Designing a Nanobody Against the Flagellar Protein FliT

The surface considered here is a largely helical patch of FliT, a flagellar protein from a gammaproteobacterium, where hydrophobic side chains lie among polar and charged ones. The binder is a nanobody of 119 residues. All structures and outcomes below are computed, and none has been measured.

Target sequence: MAVISPQFHAQNILGLSHEMYAQAEQGNWAIFSELEAKRQKIITLLFAYPHIEVVLEELASTLSQVMAIDNKSMMLGEKEKQRLVGEMAGLKLHRQVAQVYQFVSMN

Starting binder sequence: QVQLVESGGGLVQAGGSLRLSCAASGSILNLFLPGWYRQAPGKQRELVATIFVGGPTNYADSVKGRFTISRDNAKNTVYLQMNSLKPEDTAVYYCRHWRLSGEHVISYWGQGTQVTVSS

Here is the predicted structure of the unmutated complex.
């Protein structure tokens, strides 16, 4: 099994974070979720590294960039959540109208 | 700044249990890696356990299976459950936390709480 440095893990996390943001911009939330799951595994490996505190200063710039791009992704996620809530409200109204119409047709 | 306050130490018989608490207050935004360290008389301070804000934990080999680190984000408090205590666990236990500040990290220490395990 190859030994992977904390710095290599941190760069992978950043790369996946950029990919996640690109997918969020395109509305590809299923792919976003797959990338997030991959990223979570690498985050787990990074912070399970023995004596991770020794290298935290070296990782600080990379981790700060990850946090910054995640904030942008969360903003896009909030916009999508608001859009979906609006669509669900419209779908409920259409179902109510269809149910009334179906009732009238049967009688 | 950040203040860290430990509690829960004391005197206990070997085989017993203690639960330490570390409450964080002040400028707590971007704290990401709380942990417990200990220092026995005449020895250097050593890592006991850490817990990343996303959930992963890390333990010193000497405490694996006996100690459990956990946190309550609503209370900004980190815990160390210590079971099956041994005399060699006798030490002052310190809480430490790390904060990201731009391109730097800053760490903070608590005042320490004494744990004494009698044989």
């Amino acid at each position: 099994m190859a030994v992977i440095s904390p710095q290599f893990h941190a760069q992978n996390i950043l790369g996946l974070s950029h990919e996640m943001y690109a997918q969020a911009e395109q509305g590809n939330w299923a792919i976003f979720s797959e990338l997030e799951a991959k990223r979570q595994k690498i985050i787990t490996l990074l912070f399970a590294y023995p004596h991770i505190e020794v290298v935290l200063e070296e990782l600080a710039s990379t981790l700060s960039q990850v946090m910054a791009i995640d904030n942008k992704s969360m903003m896009l996620g909030e916009k999508e959540k608001q859009r979906l809530v609006g669509e669900m409200a419209g779908l409920k109204l259409h179902r109510q109208v269809a149910q009334v119409y179906q009732f009238v047709s049967m009688n | 700044q950040v203040q860290l306050v430990e509690s829960g130490g004391g005197l206990v018989q070997a085989g017993g249990s203690l639960r330490l608490s570390c409450a964080a207050s002040g400028s707590i935004l971007n704290l990401f890696l709380p942990g417990w360290y200990r220092q026995a008389p005449g020895k250097q301070r050593e890592l006991v356990a850490t817990i990343f804000v996303g959930g992963p934990t890390n333990y010193a080999d000497s405490v694996k299976g006996r100690f459990t680190i956990s946190r309550d984000n609503a209370k900004n408090t980190v815990y160390l459950q210590m079971n099956s205590l041994k005399p060699e666990d006798t030490a002052v236990y310190y809480c430490r936390h790390w904060r990201l500040s731009g391109e730097h990290v800053i760490s903070y220490w608590g005042q320490g709480t004494q744990v004494t395990v009698s044989s």

Residues are numbered sequentially along each chain, not by an antibody scheme. Each design is made from, and compared with, the best one so far, called the template. The first template is the starting binder, which the model cannot place reliably on FliT.

1. Modeling suggests that, upon the CDR1 change L33G, the binder loses affinity for the target. Neither version has a dependable pose, so no lost contact can be identified. Glycine removes a hydrophobic side chain and frees the backbone, and either effect could matter. Leu33 stays.

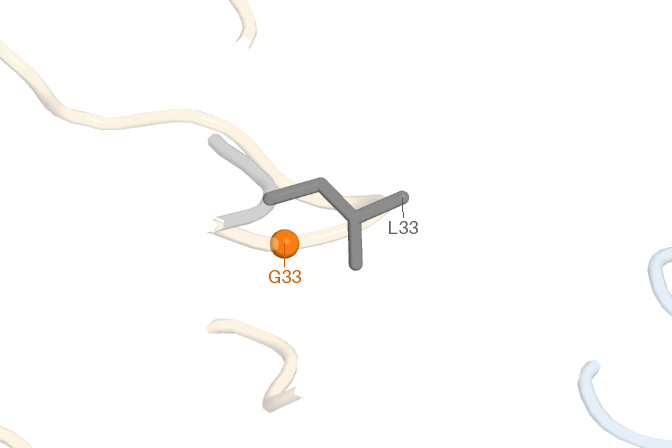
The L33G site, with the old binder laid onto the new pose and no target residue near enough to draw; in all close-ups the old side chain is gray, the new one orange and target residues blue. In every panel, a dashed line is a polar contact in that particular model; the description keeps to bonds found in a majority of the models.

2. By the model's reckoning, the F32Y variant, also in CDR1, is a weaker binder than the template. Tyrosine adds a hydroxyl that is costly to bury without a partner, but with both poses uncertain this explanation is only a possibility. The change is dropped.

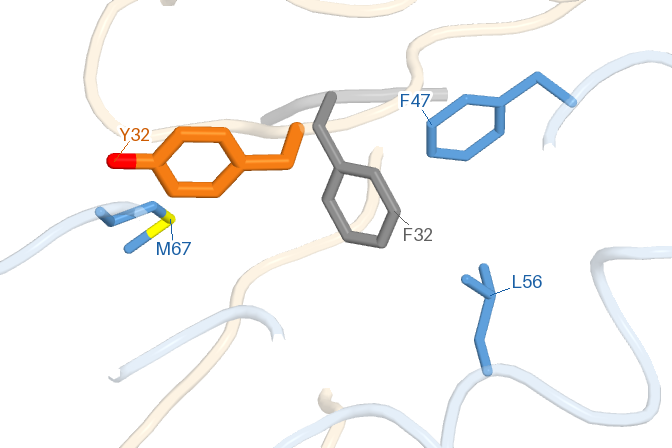
F32Y with target Phe47, Leu56 and Met67.

3. If the binder is given L33V in CDR1 and L100W in CDR3, it is predicted to bind the target worse. One leucine shrinks while the other becomes a bulky aromatic. There is still no reliable pose, and the two effects cannot be separated. Both leucines are kept.

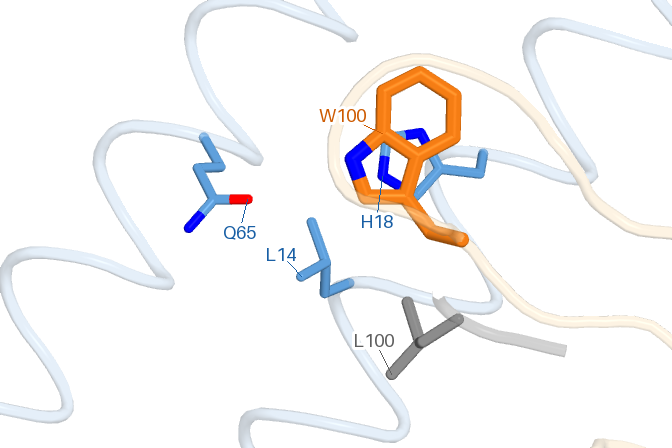
L100W with target Leu14, His18 and Gln65, the old binder laid onto the new pose.

4. The interface formed with F32M is predicted to be worse than the template's. Methionine keeps this CDR1 position hydrophobic but trades a rigid ring for a flexible chain. Placement remains uncertain, so contacts offer no explanation, and the template stands.

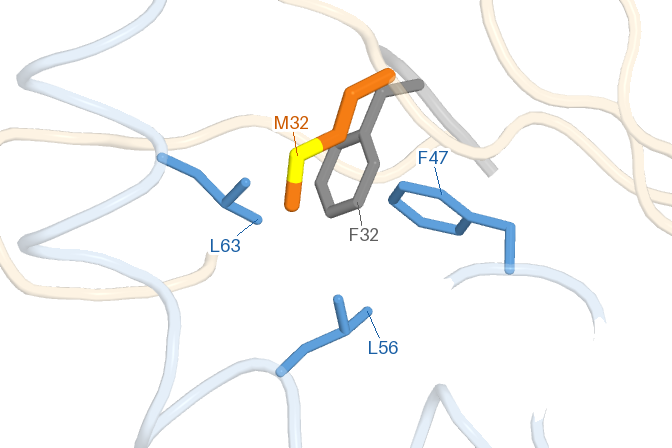
F32M with target Phe47, Leu56 and Leu63.

5. Modeling suggests that, with P34E in CDR1, the binder gains affinity. A credible pose now appears, although Glu34 itself makes no consistent contact with FliT. The benefit is presumably indirect: removing proline's backbone constraint may let the loop present its neighboring residues differently. This design becomes the template.

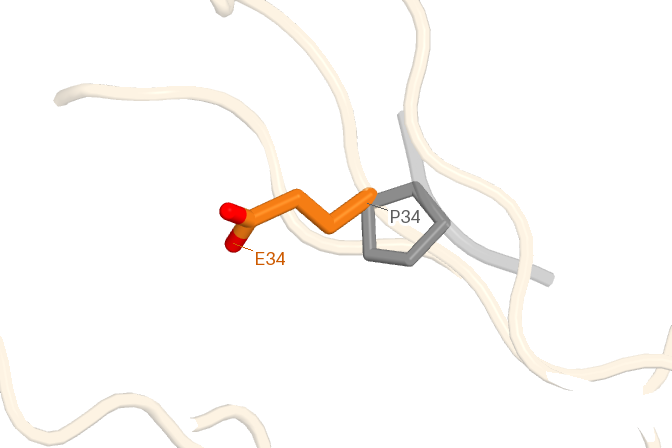
The P34E site, with no target residue near enough to draw.

6. By the model's reckoning, the variant with T50D in CDR2 and L100F in CDR3 is a much weaker binder. In the template, Thr50 has no stable target contact, while Leu100 rests against target Ala60, Leu63 and Met67. The variant has no trustworthy pose. A ring may fit that hydrophobic patch poorly, or the new charge may disturb the binder itself. Neither change is retained.

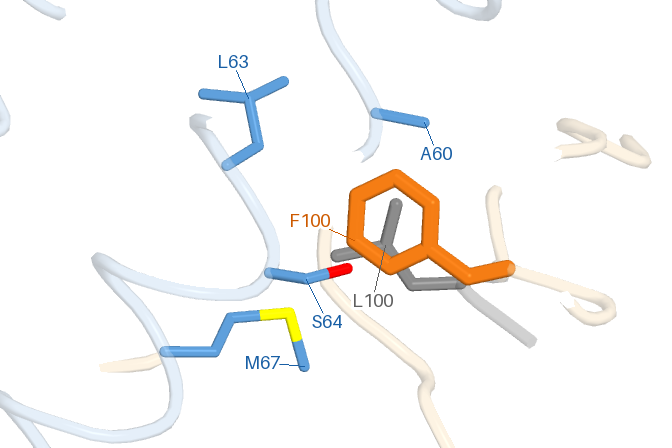
L100F with target Ala60, Leu63, Ser64 and Met67.

7. If the binder is given R96S and G102F, both in CDR3, it is expected to bind worse. Arg96 has no lasting contact with FliT, whereas the Gly102 backbone hydrogen-bonds to target Ser64. The pose becomes uncertain, perhaps because the loop changes shape, though either substitution could be responsible. The template is unchanged.

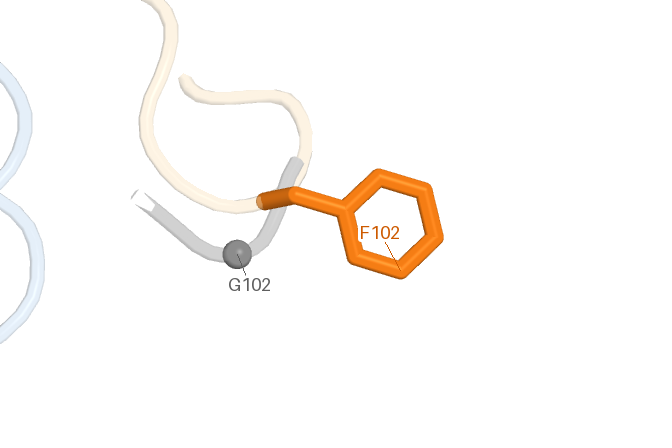
The G102F site, with no target residue near enough to draw.

8. With F52K in CDR2 and L100Y in CDR3, the predicted interface is far worse than the template's. Phe52 lies against target Ile43 and Phe47, and Leu100 against Ala60, Leu63 and Met67. The variant brings a charge to one hydrophobic patch and a large polar ring to the other, and it can no longer be placed reliably. Either mismatch could account for this, and both changes are discarded.

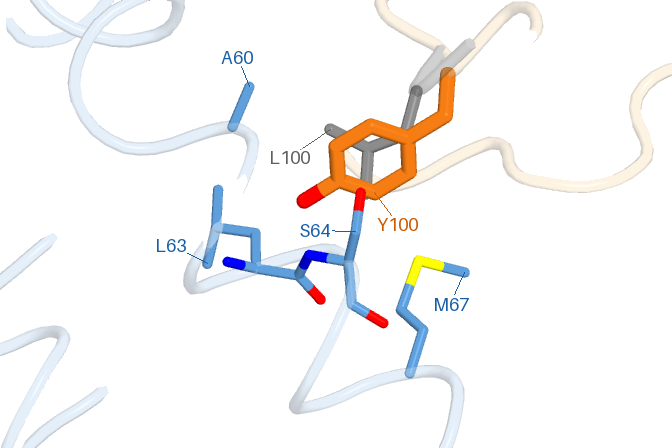
L100Y with target Ala60, Leu63, Ser64 and Met67, the variant laid onto the earlier design's pose.

9. Modeling suggests that, upon G102D, the binder roughly retains its affinity. The backbone hydrogen bond to target Ser64 disappears and Asp102 finds no steady partner, while binder Pro56 gains contact with target Gln40. The hydrogen bond thus seems dispensable, or its loss is offset. Gly102 remains in the template.

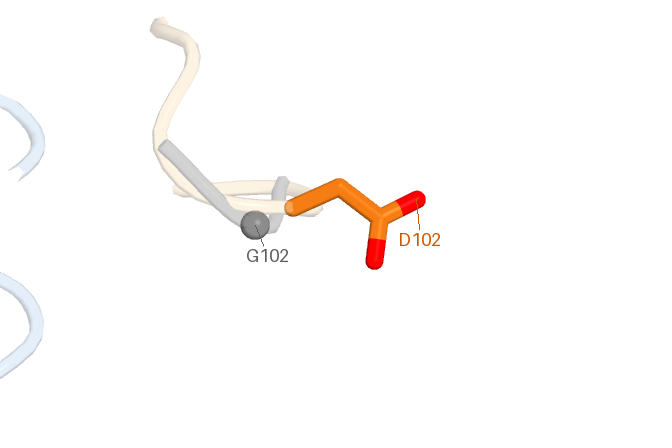
The G102D site, with no target residue near enough to draw.

10. By the model's reckoning, the P56Y variant is a weaker binder than the template. Pro56, in CDR2, sits against target Ile43 and Thr44, and with tyrosine there the pose is no longer dependable. The large ring may be hard to accommodate against the helix. The change is not adopted.

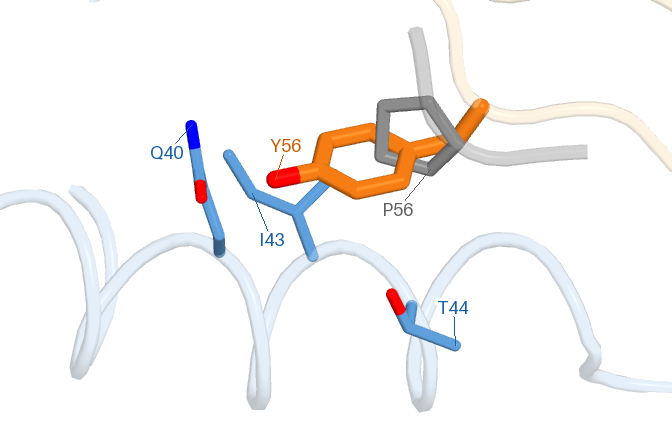
P56Y with target Gln40, Ile43 and Thr44.

11. If the binder is given F52M, it is predicted to bind worse. The Phe52 ring meets target Ile43 and Phe47, whereas the methionine variant has no convincing pose. Hydrophobicity alone appears insufficient here, and a flat, rigid side chain may matter. The template stands.

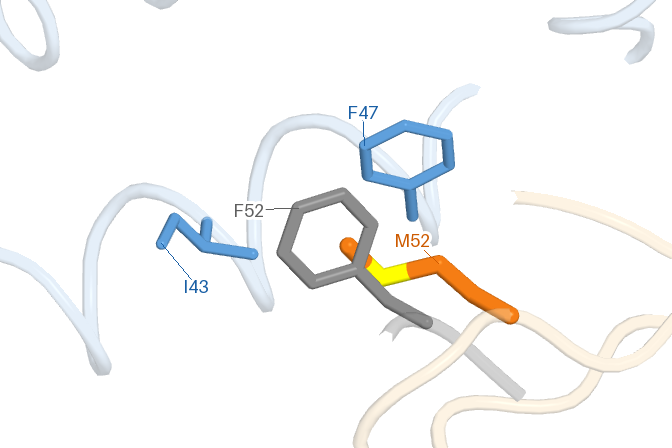
F52M with target Ile43 and Phe47.

12. The interface with P56V is expected to be about as good as the template's. Valine, compact like proline, preserves the contacts with target Ile43 and Thr44. Elsewhere, binder Leu100 gains target Ser64 and binder Asn30 loses target Met67. With no clear advantage, the template keeps Pro56.

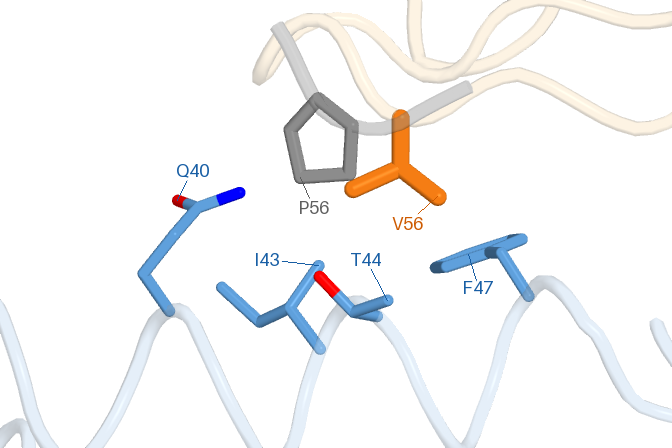
P56V with target Gln40, Ile43, Thr44 and Phe47.

13. Modeling suggests that, with F52H and P56V together, the binder gains affinity. His52 keeps the contacts with target Ile43 and Phe47, and Val56 reaches Gln40 as well as Ile43 and Thr44, although binder Trp98 loses target Glu53. Since P56V alone is predicted to be neutral, the gain points to histidine, at least alongside valine. A smaller, more polar ring may suit this spot while preserving the flat shape that methionine and lysine lack. Both changes enter the template.

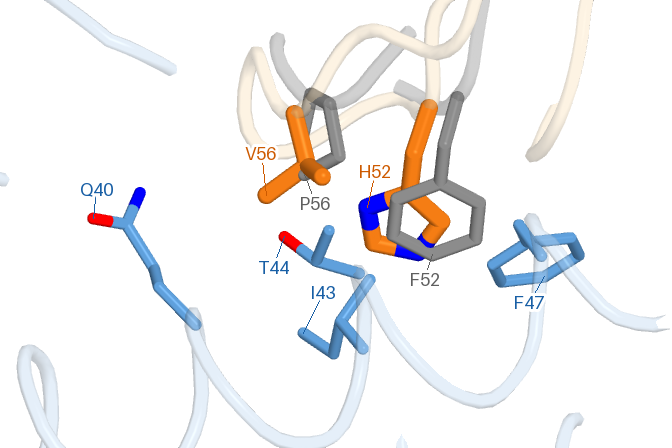
F52H and P56V with target Gln40, Ile43, Thr44 and Phe47.

14. By the model's reckoning, the F32L variant is a stronger binder than the template. Phe32 touches target Phe47, Leu56 and Leu63; leucine keeps only the last two. Binder Leu33 and Trp98 gain target Glu53, and Val56 gains Ala48. Meanwhile Leu33 loses Phe47, His52 loses Ile43, and the Gly54 backbone loses a hydrogen bond to Gln40. A compact, branched side chain may let the binder settle better, although tyrosine and methionine, tried on the starting binder, are not direct comparisons. Leu32 is carried forward.

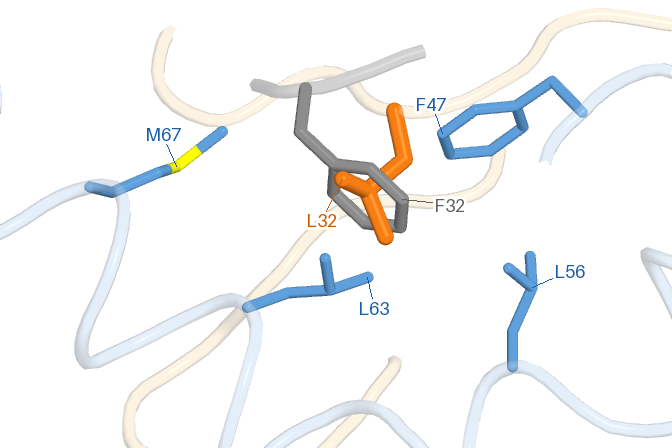
F32L with target Phe47, Leu56, Leu63 and Met67.

15. If the binder is given G54L in CDR2, it is expected to bind better. Gly54 has no persistent contact in the template, but leucine reaches target Gln40 and Ile43, plausibly burying exposed hydrophobic surface. Binder Leu33 also regains target Phe47, while binder Glu103 loses a hydrogen bond to target Ser61. This design becomes the template.

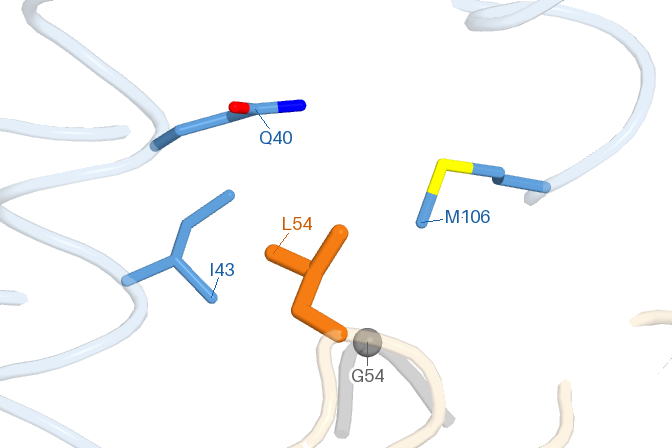
G54L with target Gln40, Ile43 and Met106.

16. The predicted interface with L33F is far worse than the template's. Leu33 nestles among target Phe47, Glu53 and Leu56, and phenylalanine leaves the binder without a reliable pose. Taken with the glycine result, this suggests a site that needs filling but has little room for a ring. Leu33 stays.

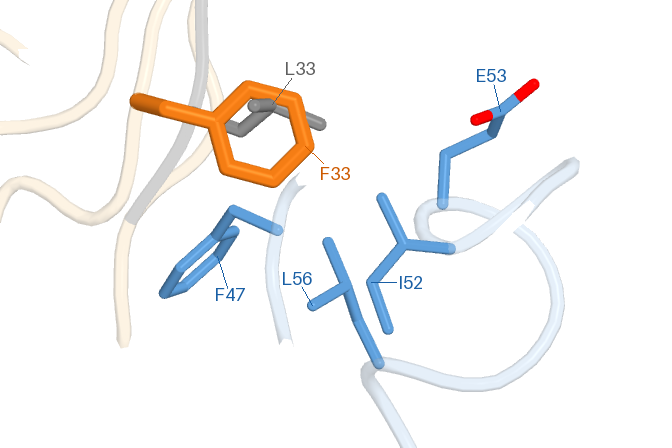
L33F with target Phe47, Ile52, Glu53 and Leu56.

17. Modeling suggests that, upon V105L in CDR3, the binder loses much of its affinity. Leucine keeps valine's contact with target Leu56 and its backbone hydrogen bond to Glu57, and also packs against Glu57. Binder Leu32 gains target Phe47, and Glu103 recovers its bond to Ser61. However, Leu33 loses Glu53, Leu54 loses Gln40, and binder Asn58 loses its hydrogen bond to the Phe47 backbone. The longer side chain may nudge the whole binder, but these exchanges do not clearly explain so large a drop. Val105 is kept.

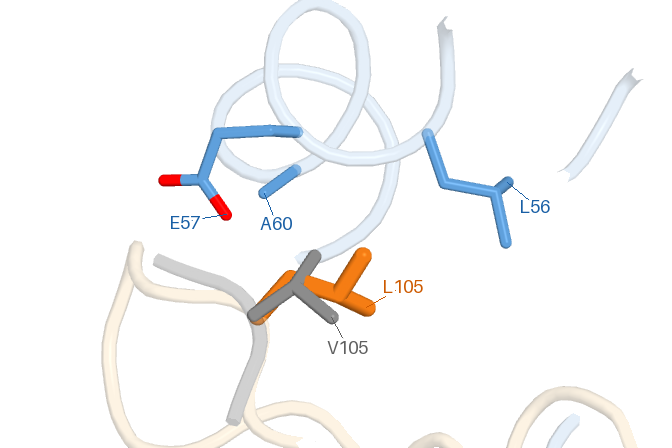
V105L with target Leu56, Glu57 and Ala60.

The best design overall is design 15, which carries F32L, P34E, F52H, G54L and P56V. It is predicted to bind far better than the starting binder, though confidence in its modeled interface is only moderate.

Final binder sequence: QVQLVESGGGLVQAGGSLRLSCAASGSILNLLLEGWYRQAPGKQRELVATIHVLGVTNYADSVKGRFTISRDNAKNTVYLQMNSLKPEDTAVYYCRHWRLSGEHVISYWGQGTQVTVSS

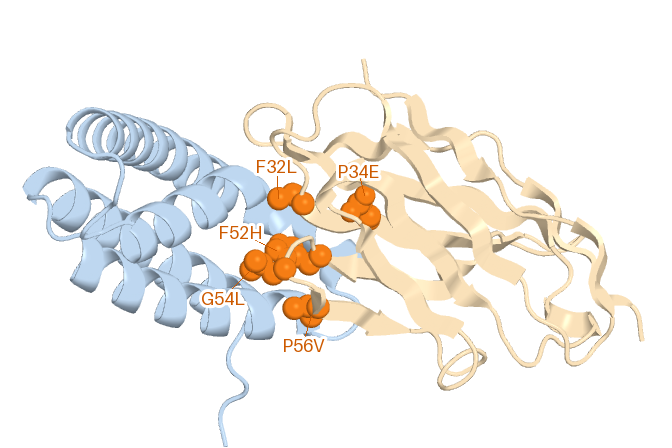
The whole final complex, with the target pale blue, the binder pale orange and the side chains that differ from the start shown as orange spheres.

On this surface, the predictions favor hydrophobic side chains of moderate size over target Phe47, Leu56, Leu63 and Met67. Binder Leu32, Leu33 and Leu100 supply them, and Val105 and Trp98 help cover Leu56. In CDR2, the preference is for a small ring, His52, against Phe47, for leucine at 54 against Gln40 and Ile43, and for a compact residue at 56 near Thr44 and Ala48. Glutamate is favored over proline at 34, apparently without touching the target. Hydrogen bonds complete the modeled interface: Asn58 to the Phe47 backbone, His104 and the Val105 backbone to Glu57, and the Gly102 backbone to Ser64, though this last seems expendable.

The predictions disfavor glycine or phenylalanine at binder position 33, tyrosine at 56, methionine at 52, leucine at 105 and, on the starting binder, tyrosine or methionine at 32. Aromatics at 100 and lysine at 52 also look unpromising, but each appears only alongside another change.